# Tuning a minibinder against Mboo_1803

The binder covers a surface where a long helix of the target runs beside a set of strands and loops, mixing hydrophobic side chains with charged ones. The target is the UPF0215 protein Mboo_1803 from Methanomicrobiales, and the binder is a 68-residue design with three helices. Every structure and binding outcome here is predicted, and none was measured.

Target sequence: MHLQKKGLRVLGIADSYSGREHSILAGIVMRRDLVIDGTAFSQVTVGGMDATEGVLTLIRALDRRDINAIFLSGCVIAFFNIIDPRRVQECTGLPVICVSYEESFGLEGDIRHHFPGDTKRRDAYRSLGERIPHTHPNGQMVFIRSWGIGFCEAAQLCSAFTSEGKIPEPLRVARISARAVHEFTRRADTGTGGDAADSLASSGEFISGKDDK

Starting binder: SDEEEFLEELSKELGKVSTEEEQKEVFAKELTKYFLKKGYFKKKKKVSKKEEEILSERIKEAFKFMNN

In silico complex, binder last:
Amino acid sequence: MHLQKKGLRVLGIADSYSGREHSILAGIVMRRDLVIDGTAFSQVTVGGMDATEGVLTLIRALDRRDINAIFLSGCVIAFFNIIDPRRVQECTGLPVICVSYEESFGLEGDIRHHFPGDTKRRDAYRSLGERIPHTHPNGQMVFIRSWGIGFCEAAQLCSAFTSEGKIPEPLRVARISARAVHEFTRRADTGTGGDAADSLASSGEFISGKDDK
Amino acid sequence: SDEEEFLEELSKELGKVSTEEEQKEVFAKELTKYFLKKGYFKKKKKVSKKEEEILSERIKEAFKFMNN
């Protein structure tokens, strides 16, 4: 994939926890010049194993033929709901690049604690493989997993879509979009007016998929 | 931050309306305003009110699909 390709577009996907049952997935189609020209949403089960289906549903809703790569904001989202990126790559024919932002000792112990006896979940986690560190030209570091694309090209594409800080712009926008939908669904679920402080208190727990993902 | 200001304003505006359709309109409008503020629709030119309405309608349509 050439960074200078005319019409280069990527899809960025990120999640936000919503209530106690559902997490929101948001997808942002972004051109190489960082202009948005597509949005889509889906939802998955907090603590479930339906993340891959949620991603594929979102992609089908976009119904686009001009996307060249998929960025995921972590592969472990929505409270240990694990995306199968190889399956996403196989079903779509598109390279998949999972980006995460923090050092980690891994989530296997946490999975065993929260989901004792769930061997399918542990196997899915192990199948993600190791993250490879990448330092952007601005000195900020991220961790990358990729499918259907080599590390060097994945890292170049990741940096090409990073404007400031370490988070690629399509993923940053996808995250705030998911949080916005989460505000809408949270109000409907609780019947309350919503509380900005409550949203801030929840964001730490609902961003659990950002590290070692 | 711009993101937290956006979410606070969205929450406030959602609280002013009661029907699901009204809330979808608020969501689409506020997200469109945020994207415009951040320059995600045009790099150097202002977006007309007509263009803004088209962008908002696209976001509303994307959100409609999630409910099915």

At the start, binder helix 1 lies along the target helix at I176, R179 and A180. Helix 2 reaches target F184, the following loop meets target I36, and helix 3 covers the strand carrying target T39 and F41. Each variant mutates the working design, meaning the best binder so far, and is compared with it.

## 1. E4I, F6K, S11N, F63L

In helix 1, E4 forms a salt bridge with target R179, F6 rests on target I176 and A180, and S11 grazes target E183 and R187. In helix 3, F63 contacts target F41, V181 and F184.

Computed binding drops sharply, and the binder can no longer be placed reliably. Losing a charge pair and two aromatic rings may be too much, but no single mutation can be blamed.

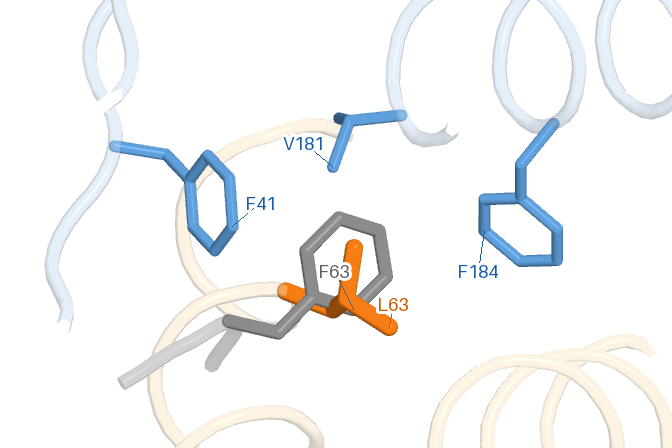
F63L, with the old side chain in gray, the new one in orange and target F41, V181 and F184 in blue. Each close-up shows one of several predicted models, with close polar atoms joined by dashes; the text counts only contacts that most of the models share.

## 2. A62G

A62, in helix 3, sits against target T39 and F41. With glycine here, computed binding goes up, and A62G joins the working design. G62 makes a backbone-to-backbone hydrogen bond with target F41, so removing the methyl group probably lets the helix approach the strand.

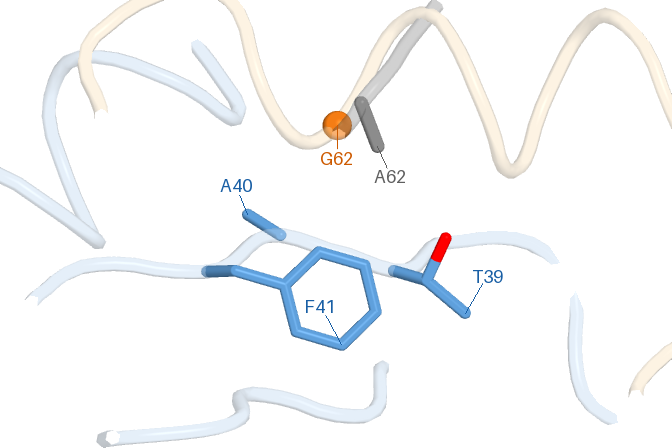
A62G beside target T39, A40 and F41.

## 3. F63I

Isoleucine replaces the ring that spans target F41, V181 and F184. Computed binding goes down. I63 keeps only the F41 contact, suggesting that the shorter, branched side chain cannot reach the target helix.

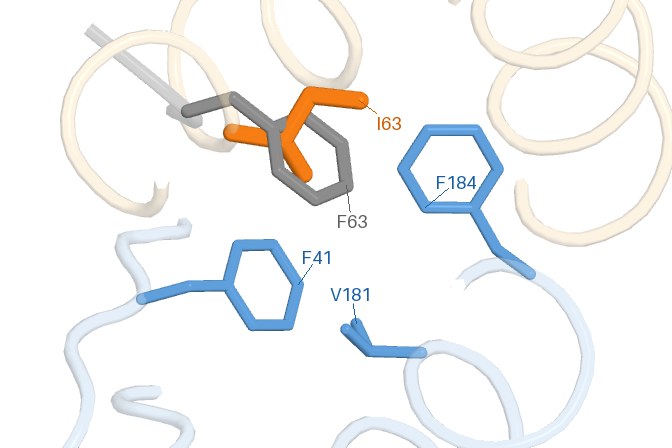
F63I with target F41, V181 and F184.

## 4. E3D, L7I, L10D, F35Y

Between them, E3, L7 and L10 cover target I176, R179 and A180, while F35 in helix 2 touches target I36 and V173.

The result is a large fall in computed binding, with no dependable model of the complex. Aspartate facing nonpolar target A180 is a plausible cause, though it is not tested alone.

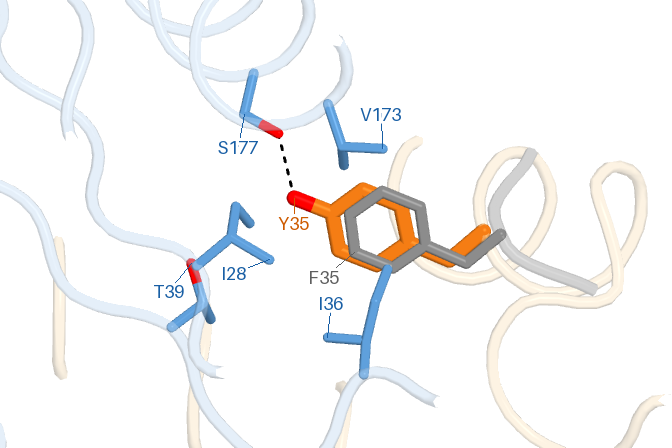
F35Y near target I36, V173 and S177.

## 5. E20L, Y40V, F63M, F65G

Y40, in the loop, nestles among target M30, I36, E169 and V173, hydrogen bonding to E169 and the I36 backbone. E20 touches target F184, F63 spans target F41, V181 and F184, and F65 lies on target R60 and A61.

Computed binding plunges, and the binder's position becomes uncertain. Valine could hardly replace tyrosine's reach or its hydroxyl, but the other mutations may also contribute.

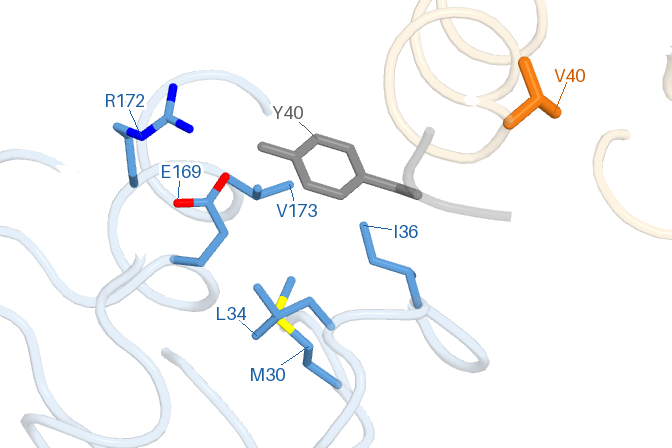
Y40V laid onto the earlier design's pose, with target M30, I36, E169 and V173.

## 6. F6Y

This mutation adds a hydroxyl to the ring resting on target I176 and A180. Computed binding goes down steeply. Y6 keeps both partners, and although binder E20 leaves target F184, the contacts do not explain so large a loss. The polar group may be costly on this nonpolar patch.

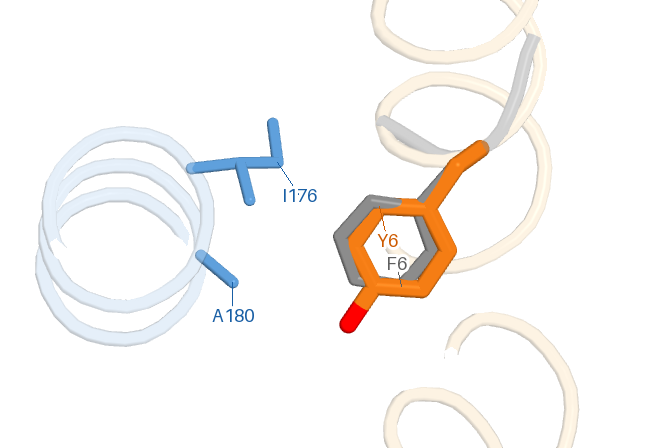
F6Y against target I176 and A180.

## 7. E3M

E3, near the start of helix 1, leans on target I176. Methionine sends computed binding far down. M3 touches target I176 and R179, while binder L7 loses I176, among other changes. The new side chain may disturb its neighbor's packing.

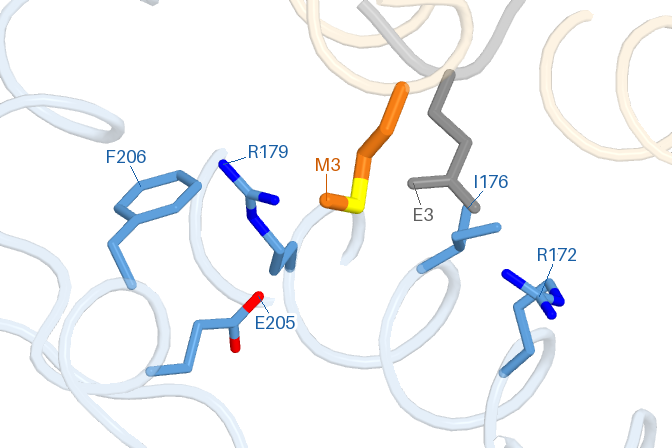
E3M with target R172, I176 and R179.

## 8. F65H

F65, near the end of helix 3, lies on target R60 and A61. Computed binding is essentially unchanged, so phenylalanine stays. H65 holds only A61, which suggests that the R60 contact adds little.

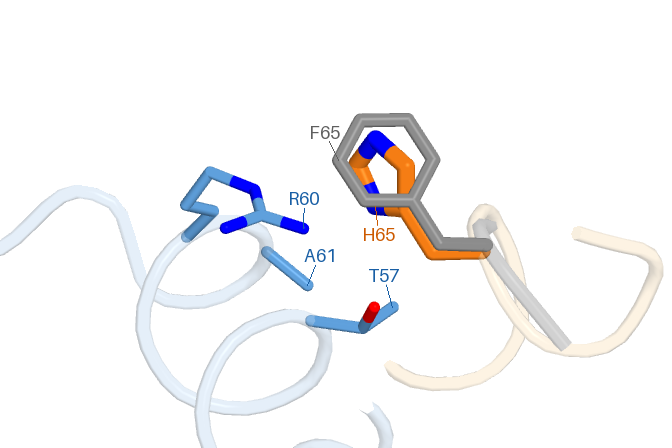
F65H beside target T57, R60 and A61.

## 9. F27L

F27 reaches from helix 2 to target F41, A180 and V181. Leucine leaves computed binding about level and is not kept. L27 trades target F41 for F184, while binder F63 loses target V181 and F184. New polar contacts from helix 1 may help balance the exchange.

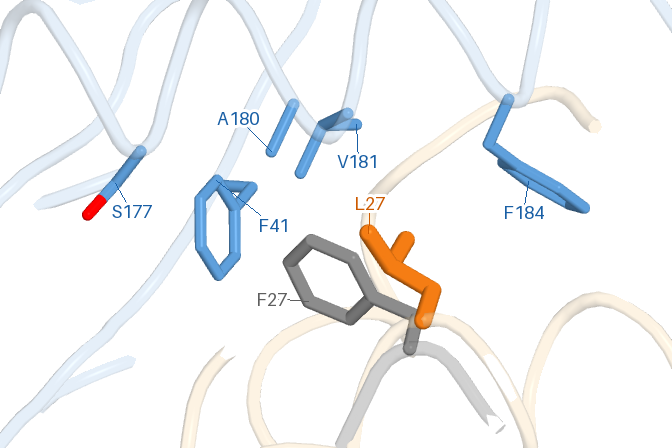
F27L among target F41, A180, V181 and F184.

## 10. M66Q

M66, in helix 3, contacts target F41, S42 and V181. Glutamine lowers computed binding. Q66 only brushes target S42 and Q43, so in this pose a polar amide seems a poor substitute for methionine's nonpolar packing.

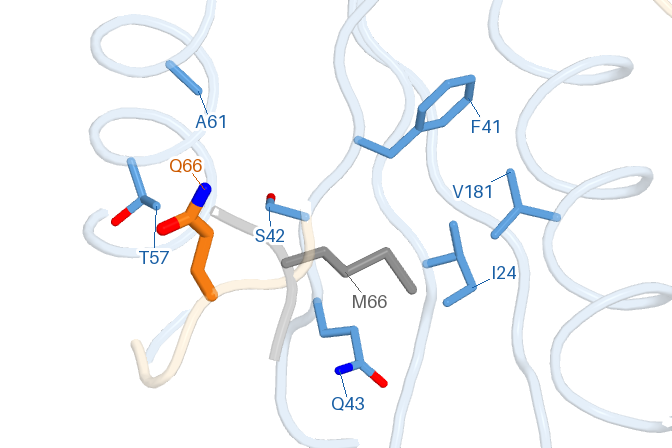
M66Q with target F41, S42, Q43 and V181.

## 11. R58F

R58, in helix 3, makes only glancing contact with target T39. Computed binding rises, and R58F is carried forward.

F58 settles against target T39, F41 and S177, probably because a nonpolar ring suits the space between strand and helix better than a charge does. The binder also shifts: S11 gains a hydrogen bond to target E183, and G62 and M66 now face target T185.

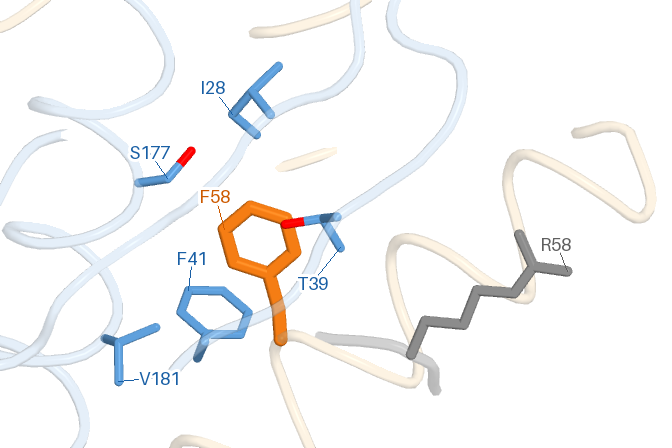
R58F, with the old binder laid onto the new pose, near target T39, F41 and S177.

## 12. E4R, F6E, L10F, S11T

All four sit in helix 1. E4 pairs with target R179, F6 and L10 together cover target I176, A180 and E183, and S11 hydrogen bonds to target E183, R186 and R187.

A steep decline in computed binding follows. R4 puts a positive charge beside target R179, E6 has no stable partner, F10 keeps only target A180, and T11 touches target R187 without the hydrogen bonds. Any of these could contribute.

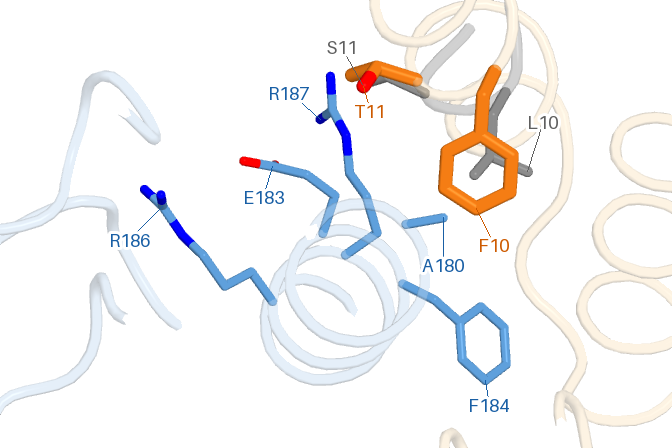
S11T and L10F with target A180, E183, R186 and R187.

## 13. F58R, E61S, G62A, M66S

In helix 3, F58 contacts target T39, F41 and S177, and E61 touches target F41. The G62 backbone hydrogen bonds to target T185, and M66 rests on target T185 and A188.

Computed binding falls a long way. The pose shifts, R58 bonds to the target D37 backbone but nears positive target R64, A62 skims the strand, and neither serine holds a contact. Undoing both earlier gains is a likely cause.

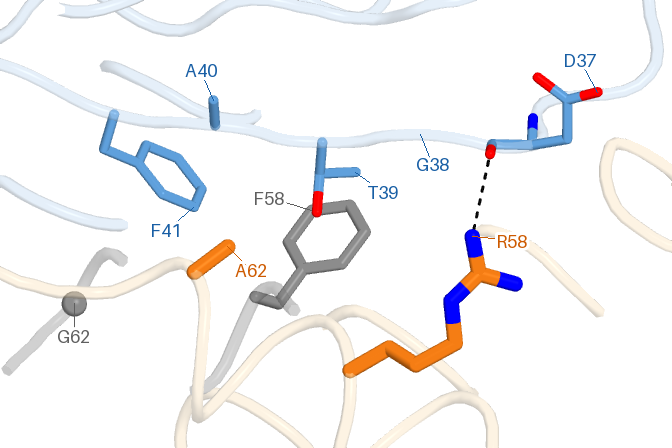
F58R and G62A, with the old binder laid onto the new pose, along target D37 to F41.

## 14. L36Q, E61S, K64E, M66S

L36 in helix 2 and K64 in helix 3 have no lasting target contact. E61 touches target F41, and M66 meets target T185 and A188.

Computed binding goes up, and all four enter the working design. Q36 and E64 stay off the target, S61 keeps target F41, and S66 makes only faint contact. Binder F58 gains target V181, and F65 moves onto target F41 and S42. The small serines may make room for these rings, though the credit belongs to the set.

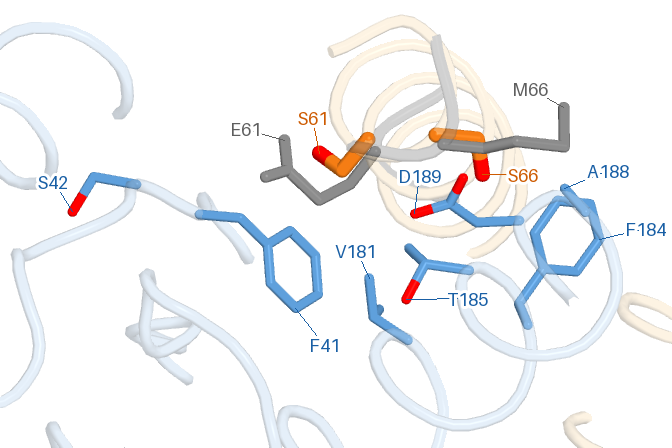
E61S and M66S with target F41, T185 and A188.

## 15. L31A

L31, in helix 2, just grazes target A180. Trimming it to alanine brings computed binding down. A31 has no stable contact, binder F27 loses target V181, and Y34 loses target I176. Leucine may act as a support for the side chains around it.

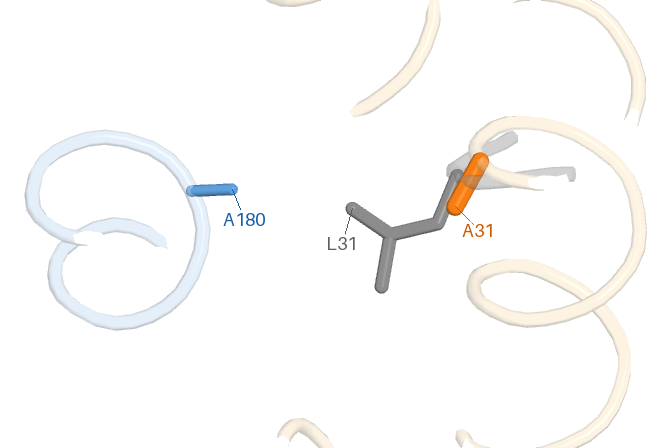
L31A near target A180.

## 16. F63Y

In the current pose, F63 touches only target F184. Computed binding holds steady, and the mutation is not adopted. Y63 makes the same contact, so the ring appears to matter more than the hydroxyl.

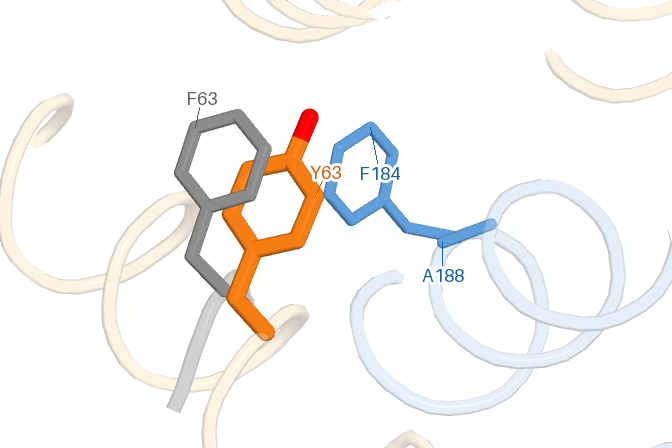
F63Y beside target F184 and A188.

## 17. F65Y

F65 now contacts target I24, F41, S42, Q43 and V181. There is little change in computed binding, and phenylalanine remains. Y65 adds hydrogen bonds with target R20 and H22 and packing against target H182 and T185, but leaves F41, S42 and V181. The gains and losses may cancel.

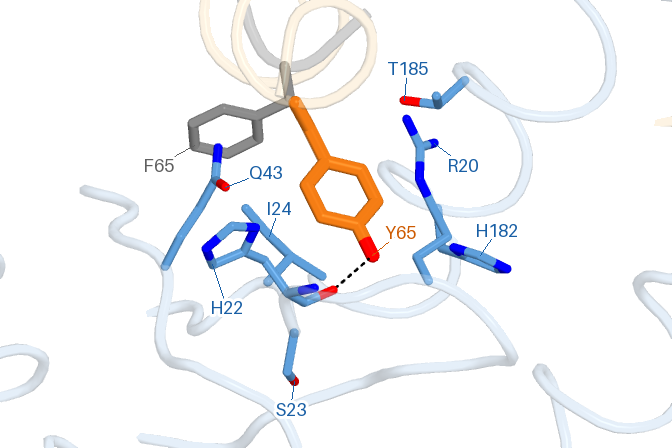
F65Y with target R20, H22, I24 and Q43.

## 18. K44S, F58R, G62A, S66A

K44, in the loop, has no regular target partner. F58 sits among target T39, F41, S177 and V181, while G62 and S66 lightly touch the target helix around T185.

Computed binding goes down sharply as the pose shifts. A62 meets target F41, R58 and A66 make only marginal contacts, and S44 makes none that last. As in variant 13, the paired reversions at 58 and 62 are the likeliest explanation.

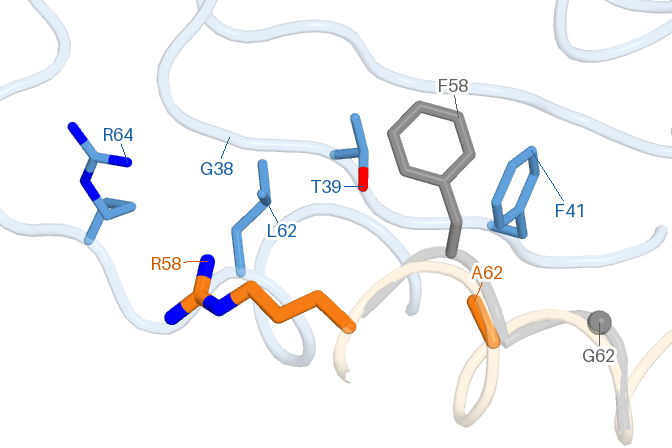
F58R and G62A, with the old binder laid onto the new pose, near target T39, F41 and L62.

## What this target wants

The best design is variant 14, carrying L36Q, R58F, E61S, A62G, K64E and M66S. Its computed binding is far above that of the start, and its interface is predicted with confidence.

Final binder: SDEEEFLEELSKELGKVSTEEEQKEVFAKELTKYFQKKGYFKKKKKVSKKEEEILSEFIKSGFEFSNN

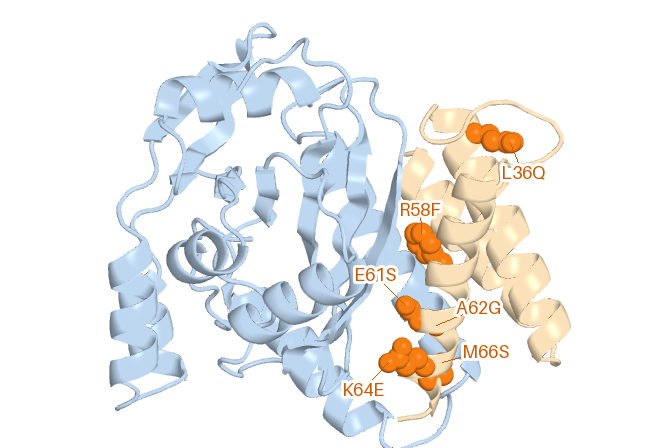
The final complex, with the target in pale blue, the binder in pale orange and side chains that differ from the start as orange spheres.

Along the target helix from I176 to F184, the predictions favor nonpolar cover from binder F6, L7, L10, L14 and F27, apparently supported by L31. Polar partners line the edge: E3 and E4 pair with target R172 and R179, and S11 hydrogen bonds to target E183 and R187. In the loop, Y40 both packs and hydrogen bonds around target I36 and E169, although it is never mutated alone.

In binder helix 3, the predictions favor phenylalanine at 58, between target F41 and V181, and glycine at 62. Each raises computed binding as a single mutation. Rings suit 63 and 65, where tyrosine does about as well as phenylalanine. Serines at 61 and 66 are favored only as part of a set, with F58 and G62 in place.

The predictions argue against tyrosine at 6, methionine at 3, alanine at 31 and, in the earlier pose, isoleucine at 63 or glutamine at 66. Combined mutations also suggest keeping charges off the nonpolar face of helix 1, and keeping binder arginines away from target R179 and R64.